Engineer: The target is the bacterial 3-hydroxyacyl-ACP dehydratase FabZ.

Target sequence: MRFYLLDRVTECEPGKLARGVKNVTLSEDFLDEHFAGIPIMPGTLILEGLAQLSGYLLARTASPDAPHKHKAVLSMVEKAKFRQVVRPGDQLKFEARLVTIRDDSGKVDASATVEGEVVVSAQLVFYFADLKNDLLEANRREIFSIWTTGASE

Starting minibinder: QDDYDEEAKGFTFQIDDDTFVLVLAIKRGGDARVSLLVFDYLTRRMRLHEFTVDNGDVADDREAMRRIAEDFLASQ

In silico complex, binder last:
Amino acid sequence: MRFYLLDRVTECEPGKLARGVKNVTLSEDFLDEHFAGIPIMPGTLILEGLAQLSGYLLARTASPDAPHKHKAVLSMVEKAKFRQVVRPGDQLKFEARLVTIRDDSGKVDASATVEGEVVVSAQLVFYFADLKNDLLEANRREIFSIWTTGASE
Amino acid sequence: QDDYDEEAKGFTFQIDDDTFVLVLAIKRGGDARVSLLVFDYLTRRMRLHEFTVDNGDVADDREAMRRIAEDFLASQ
């Protein structure tokens, strides 16, 4: 399945919060591999979408002039709760709130809602890693640009 | 729908230079429901595998989660 589970960053306030969206479609490739009969988006993939938004928030906070050079790796998931099933046709609204950030790590409170109801919440802990590869840096610049197309930075 | 949902816990393990695995586990009675999200940075793809383990205590055991991920990947 594709690597990206975040469609847009709709708001980013470095040092504080970010918001984004993921539209769940019937054409998602994760539907082909994991479910017979009932199409759902697995809660673990929703968590990964939240981790992608959280990594963006951490990058914008830690490296405001060059966020694409910053890499946060999800280290630990704490207190993850899966409250409602998510289906094709749903829009996930993601929110990531910064709890702490240090030179080598960060912690984010993250949640996903569908029509105002929480479907997933968790605390996400990241460690910061050096990018080893110019291709990885270029890919991050591209996806950060795609995520923020049309948004006010 | 379930007001008594258990909390899930997870850890990411680096298996090799280009392969990372997020292991997420939640206790379900005496068992644990386990999710493995495998990231391959060379191909920029990921795979999700979900299954039940007949030992609920793995949901609180980081080293057990690492072994589950390593054993799964070795079987591929």
């Amino acid at each position: 399945m594709r690597f990206y589970l975040l469609d847009r960053v709709t708001e980013c306030e470095p040092g504080k919060l970010a918001r984004g969206v993921k539209n769940v479609t019937l054409s998602e490739d994760f539907l082909d591999e994991h479910f017979a009969g009932i199409p759902i988006m697995p809660g673990t993939l929703i968590l990964e979408g939240l981790a992608q938004l959280s990594g963006y928030l951490l990058a914008r906070t830690a490296s405001p002039d060059a966020p694409h050079k910053h890499k946060a790796v999800l280290s630990m998931v704490e207190k993850a709760k899966f409250r409602q099933v998510v289906r094709p046709g749903d829009q996930l609204k993601f929110e990531a709130r910064l709890v702490t950030i240090r030179d080598d790590s960060g912690k984010v409170d993250a949640s996903a809602t569908v029509e105002g109801e929480v479907v997933v919440s968790a605390q996400l802990v990241f460690y910061f890693a050096d990018l080893k590869n110019d291709l990885l840096e270029a890919n991050r610049r591209e996806i950060f640009s795609i995520w923020t197309t049309g948004a006010s930075e | 729908q379930d007001d008594y949902d258990e909390e899930a816990k997870g850890f990411t393990f680096q298996i090799d230079d280009d392969t990372f695995v997020l292991v997420l586990a939640i206790k379900r009675g005496g068992d644990a429901r386990v999710s493995l999200l495998v990231f391959d940075y060379l191909t920029r793809r990921m795979r999700l595998h979900e299954f039940t383990v007949d030992n609920g205590d793995v949901a609180d055991d980081r080293e057990a989660m690492r072994r589950i991920a390593e054993d799964f990947l070795a079987s591929q």

Analyst: All structures and outcomes here are computed predictions about the interface, not measurements.

Engineer: The binder's loop residue D3 has no steady contact with the target. Does D3->Y damage the interface?

Analyst: No, binding likely holds. Y3 finds no lasting partner either, and the starting design remains the baseline.

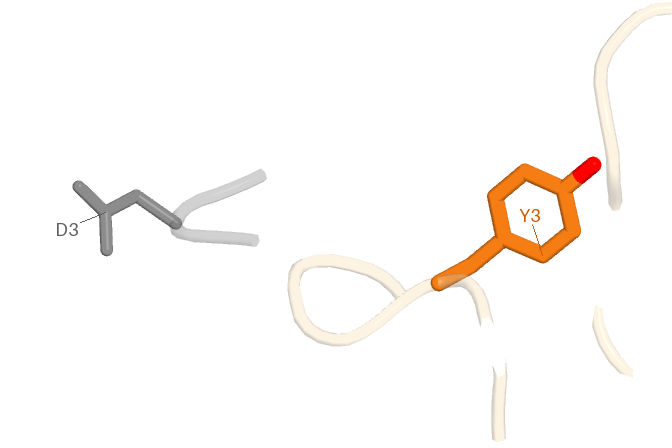
D3->Y with the old binder overlaid on the new pose, old side chain gray and new orange; target residues, blue in close-ups, are too distant to appear. Here and below, any dashes link polar atoms that lie close in one sampled model; the text counts only contacts that most of the models share.

Engineer: Binder T12, in the first strand, hydrogen-bonds to the backbone of target L74 and pairs backbones with S75. How does T12->V rank against the baseline?

Analyst: They look equivalent in the prediction. Valine keeps the pairing and rests against both residues, perhaps offsetting the lost hydroxyl bond.

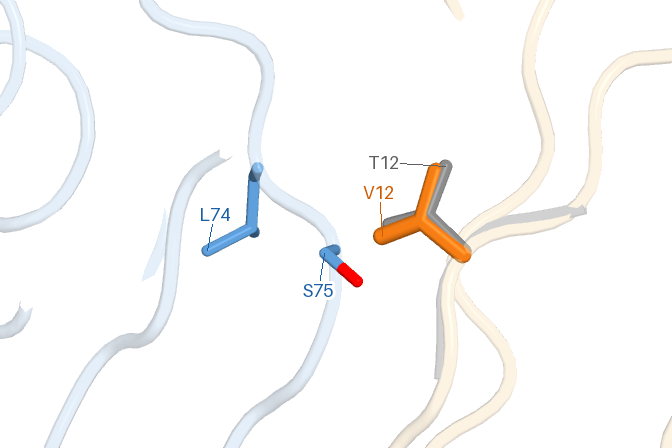
T12->V beside target L74 and S75.

Engineer: Binder L22, in the second strand, touches target L74, while E50, in the fourth, grazes F35, P42 and T44. True or false: L22->R + E50->D outperforms the baseline.

Analyst: False, it is predicted to bind far worse. R22 forms a salt bridge with target E48 and D50 only brushes H34, while binder S35 loses its hydrogen bond to target T44. Burying arginine beside L74 may be costly, but neither substitution is isolated.

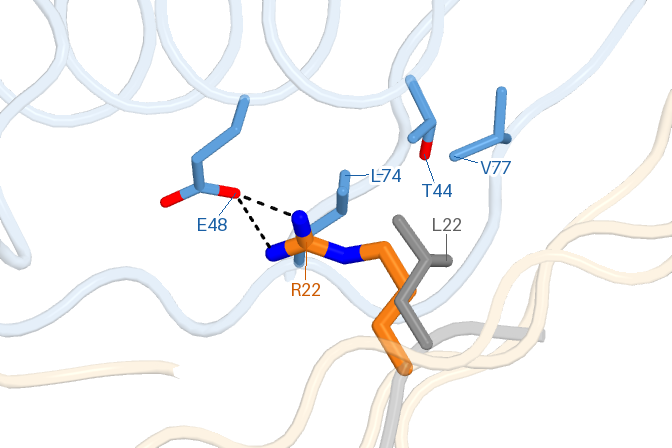
L22->R among target T44, E48, L74 and V77.

Engineer: Binder T12 bonds to target L74 and S75, and R44, in the fourth strand, lies against N139. Does T12->M + R44->M hurt?

Analyst: No, it likely benefits binding, and this mutant becomes the baseline. M12 keeps the backbone pairing and contacts target L74 and S75, while M44 settles against F3. Nonpolar packing plausibly helps, though this mutant cannot apportion the credit.

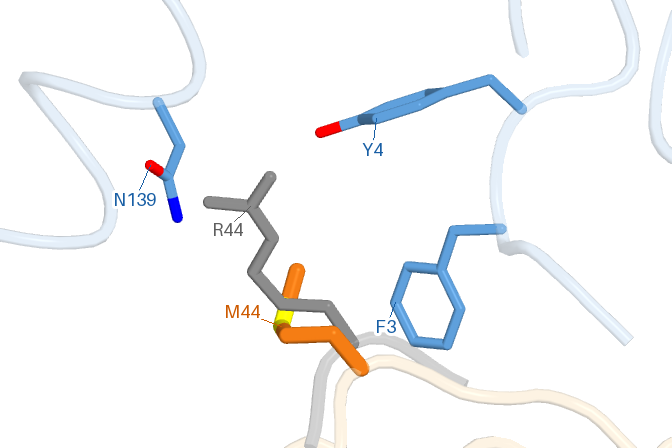
R44->M with target F3, Y4 and N139.

Engineer: Binder F39, in the third strand, touches target F3 and E48. Which binds more strongly, F39->K or the baseline?

Analyst: The mutant appears stronger in the prediction and is the new baseline. Lysine keeps both contacts and adds a salt bridge to E48. Its hydrocarbon stem probably replaces some ring packing while its tip complements the acid.

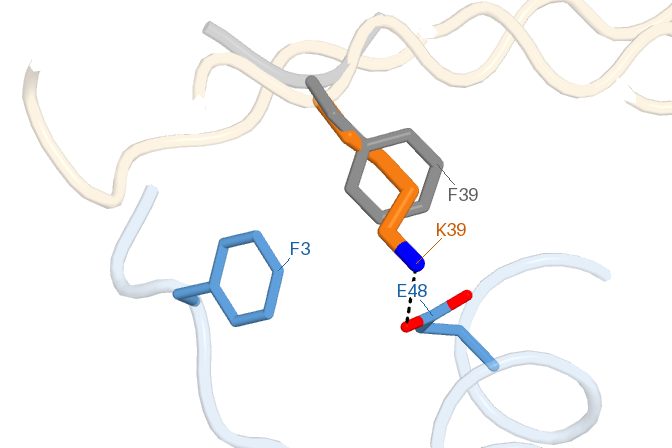
F39->K beside target F3 and E48.

Engineer: In the binder's opening loop, D2 has no stable contact and E6 skims target A80 and K81. True or false: D2->P + E6->A beats the baseline.

Analyst: False, the two are expected to tie. P2 stays out of contact and A6 skims the same residues, so neither acid seems important.

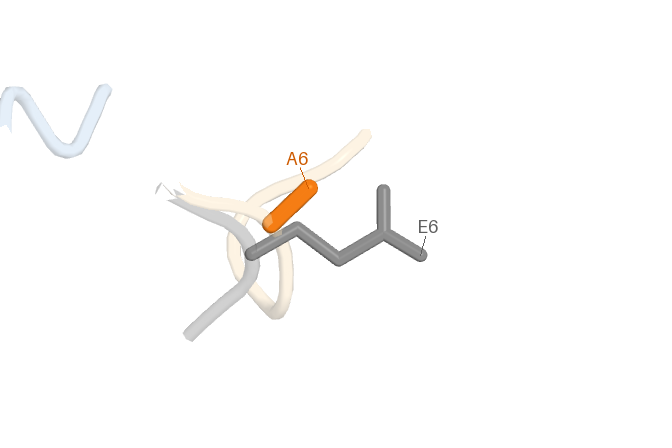
E6->A, with no target residue near enough to draw.

Engineer: Binder G10, in the first strand, makes a backbone hydrogen bond with target V77. Does G10->Q damage the interface?

Analyst: Yes, binding likely suffers badly. Glutamine touches V77, but the backbone bond disappears, as do binder M12's pairing with target S75 and binder E7's salt bridge to target K81. A side chain here probably crowds the strand out of position.

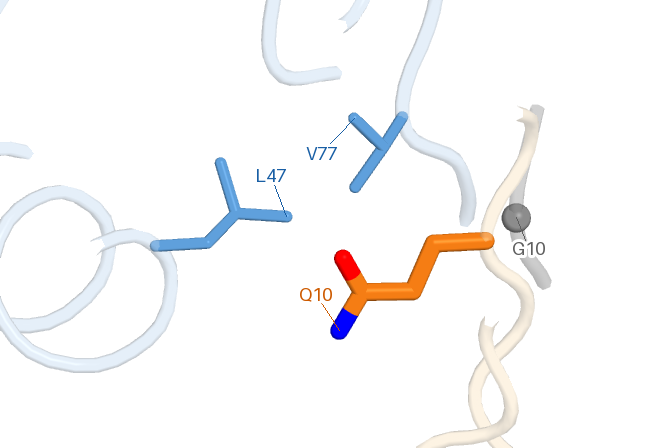
G10->Q near target L47 and V77.

Engineer: Binder L24, in the second strand, nestles against target L47, V77 and F82; L37, in the third, meets L45 and E48. Where does L24->A + L37->G rank?

Analyst: The baseline is predicted to bind far more strongly. Neither replacement keeps a steady contact. Removing both leucines probably hollows out the interface, and glycine may also loosen the sheet.

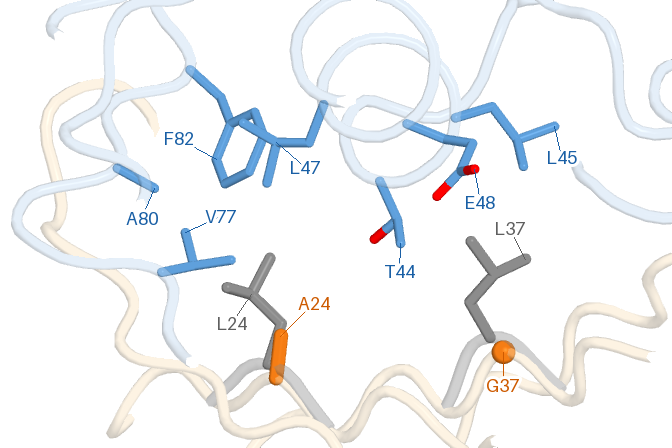
L24->A + L37->G facing target L45, L47, E48, V77 and F82.

Engineer: Binder F20, in the second strand, grazes target V73 and Y127. M46, in the fourth, pairs backbones with target M1 and contacts M1, F3, L5 and E48. True or false: F20->Y + M46->W outperforms the baseline.

Analyst: False, it should fall far short in predicted binding. Y20 stays marginal. W46 reaches target F30 and L45 but loses the M1 pairing, and binder R45 loses its salt bridge to target D29. Tryptophan may be too bulky, though tyrosine could contribute.

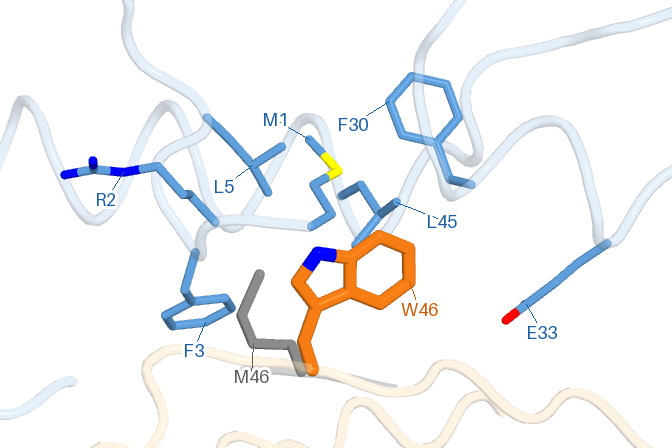
M46->W among target M1, F3, L5, F30 and L45.

Engineer: Binder G10 pairs with target V77, and its neighbor F11 leans on M76. Is G10->W + F11->N harmful?

Analyst: Yes, predicted binding drops sharply. W10 keeps its backbone bond and contacts target T44, L47 and V77, while N11 only brushes S75. As with glutamine, binder M12's pairing and E7's salt bridge vanish, suggesting crowding again, though N11 may share the blame.

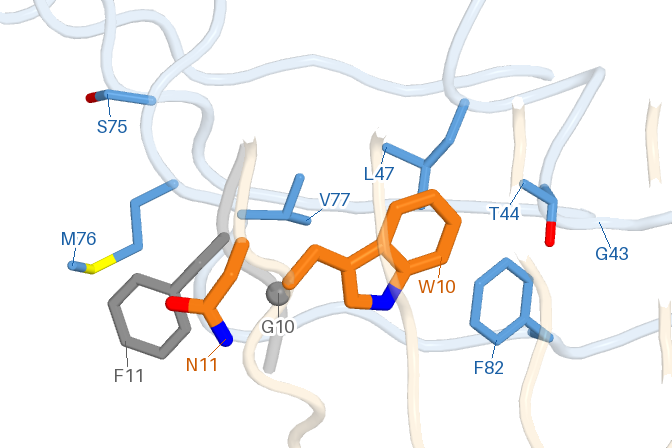
G10->W + F11->N near target T44, L47, S75, M76 and V77.

Engineer: Binder M12 lies along target L74 and S75, pairing backbones with the latter. Which is stronger, M12->V or the baseline?

Analyst: Neither, by the prediction. Valine preserves those contacts. Since it also matched threonine, the earlier double substitution may owe more to R44->M.

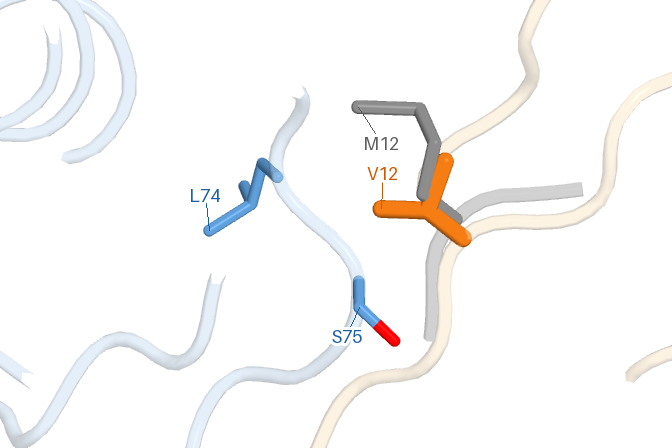
M12->V alongside target L74 and S75.

Engineer: Binder M46 pairs with target M1 and also touches F3, L5 and E48. True or false: M46->I beats the baseline.

Analyst: False, they are predicted to tie. Isoleucine gives up E48 but keeps the pairing and the nonpolar contacts, so a similarly sized hydrophobe seems sufficient.

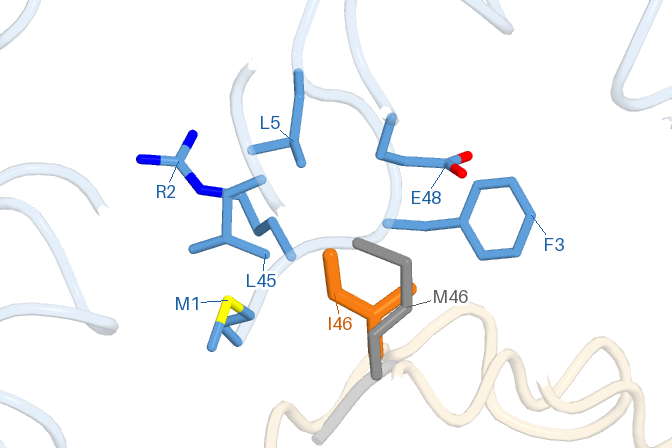
M46->I among target M1, F3, L5 and E48.

Engineer: Binder R28, in the second strand, has no lasting target contact. Does R28->S weaken the interface?

Analyst: No, binding likely stays level. Serine makes no steady contact either, so the charge appears dispensable.

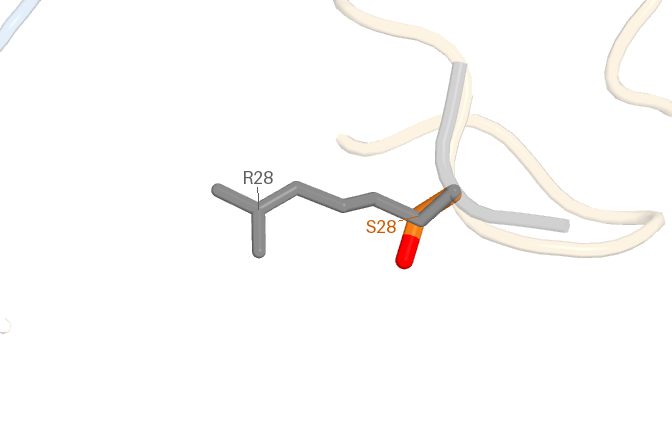
R28->S, with no target residue within drawing range.

Engineer: Binder F11 rests on target M76. How does F11->E compare with the baseline?

Analyst: Their predicted binding is similar. Glutamate merely skims target S75 and M76, so the ring seems to add little. That points further toward W10 as the problem in G10->W + F11->N.

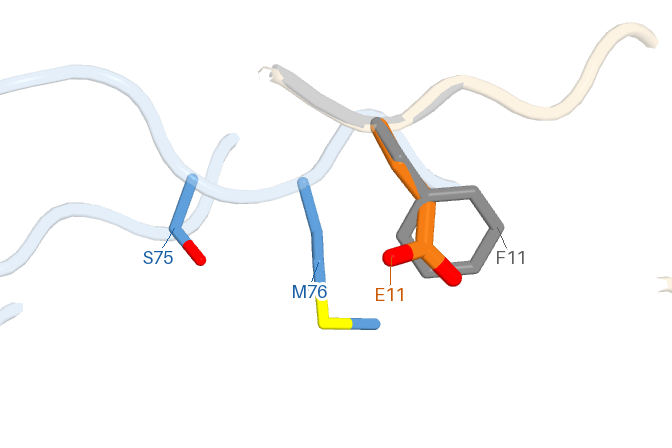
F11->E next to target S75 and M76.

Engineer: Binder M12 contacts target L74 and S75, and M46 contacts M1, F3, L5 and E48. True or false: M12->F + M46->K outperforms the baseline.

Analyst: False, it is expected to bind much worse. Both backbone pairings survive, F12 adds target V73, and K46 bonds to E48 and F3's backbone but loses L5. The contacts don't readily explain the drop; a buried charge or the larger ring could be responsible.

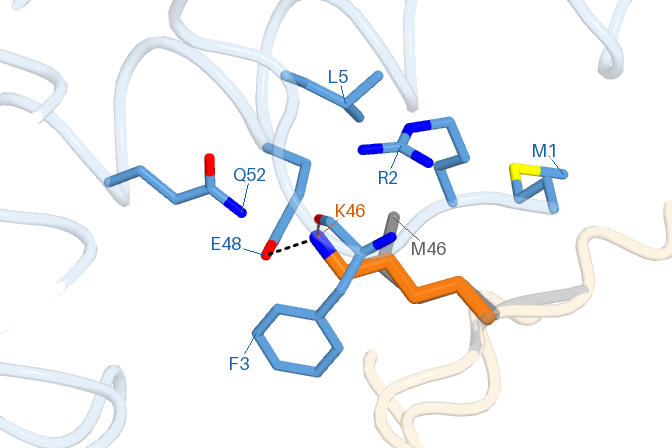
M46->K among target M1, F3, L5 and E48.

Engineer: Binder D71, in the second helix, has no steady target contact. Does D71->E do damage?

Analyst: No, binding likely holds. Glutamate keeps the charge and likewise stays off the interface.

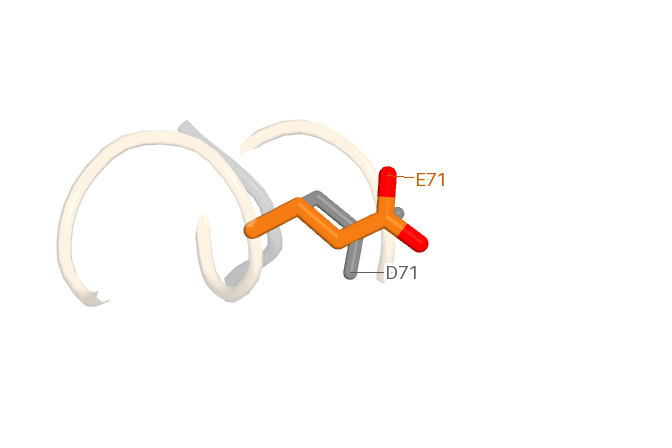
D71->E, with no target residue close enough to show.

Engineer: Binder E50 lightly touches target H34, P42 and T44. Rank E50->F against the baseline.

Analyst: They look equivalent in the prediction. The ring makes fuller contact with H34 and P42, but extra packing here apparently buys little.

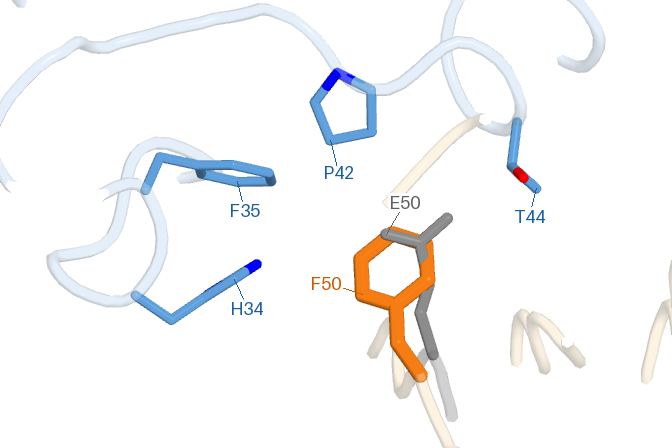
E50->F near target H34, F35, P42 and T44.

Engineer: Binder D5, in the opening loop, forms a salt bridge with target R83. L48, in the fourth strand, contacts H34, P42, T44 and L45. True or false: D5->W + L48->T beats the baseline.

Analyst: False, predicted binding is far weaker. W5 just brushes target F82, and T48 retains only L45. Losing the charge pair, the leucine's reach, or both could explain it.

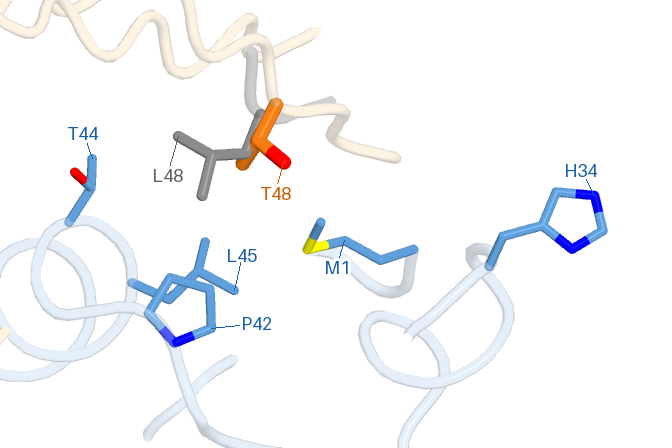
L48->T facing target H34, P42, T44 and L45.

Engineer: Binder E7, in the same loop, touches target K79 and forms a salt bridge with K81, while L24 sits against L47, V77 and F82. Does E7->L + L24->T damage the interface?

Analyst: Yes, binding likely suffers. L7 touches K81 without a charge pair, and T24 trades its hydrophobic contacts for a hydrogen bond to target T44. That bond apparently cannot repay the combined losses.

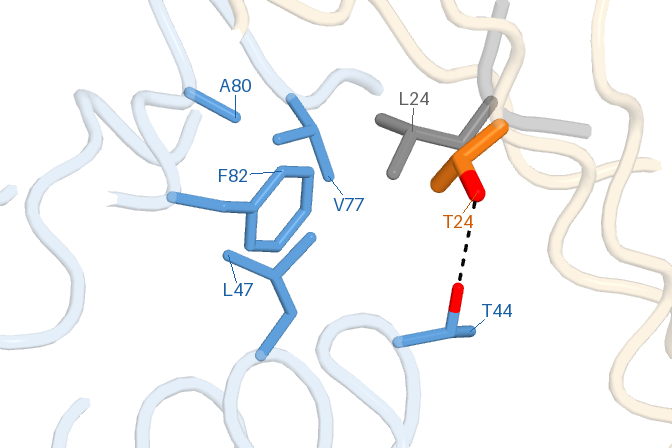
L24->T near target T44, L47, V77, A80 and F82.

Engineer: Which design is best overall?

Analyst: The one carrying T12->M + F39->K + R44->M. It is predicted to bind better than the start, with a confidently modelled interface.

Final sequence: QDDYDEEAKGFMFQIDDDTFVLVLAIKRGGDARVSLLVKDYLTMRMRLHEFTVDNGDVADDREAMRRIAEDFLASQ

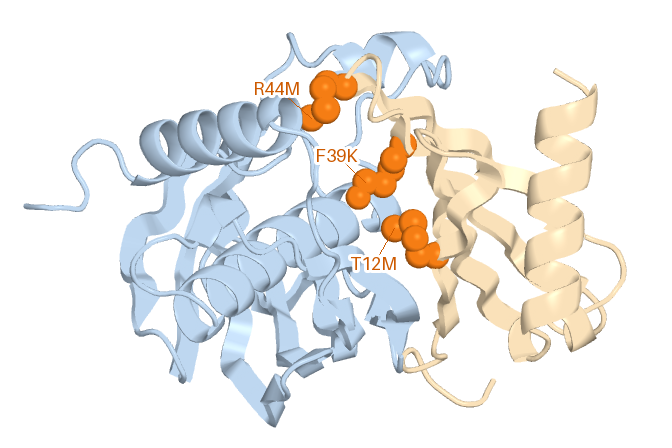
The final complex, target pale blue and binder pale orange, with side chains that differ from the start as orange spheres.

Engineer: What does this target want from a binder?

Analyst: The predictions favor backbone pairing at both edges of the binder's sheet: A8, G10 and M12 with target A80, V77 and S75, and M46 with target M1. Glycine is preferred at binder position 10, whereas 12 accepts threonine, valine or methionine.

Between those edges, they favor binder leucines at 22, 24, 37 and 48, covering target L74, V77, F82, L47, L45 and P42, although these were only changed in double mutants. Methionine or isoleucine suits binder position 46, and methionine at 44 appears to suit target F3. Lysine at 39, paired with target E48, is the clearest single gain. Binder D5 and E7 also seem worth keeping opposite target R83 and K81.

The predictions argue against adding a side chain at binder position 10, shrinking those leucines, or putting tryptophan at 46. An extra salt bridge is no guarantee: mutants reaching target E48 from binder position 22 or 46 fare far worse in the models, each with a second substitution. Binder positions 2, 3, 6, 11, 28, 50 and 71 appear tolerant, but show no predicted gain.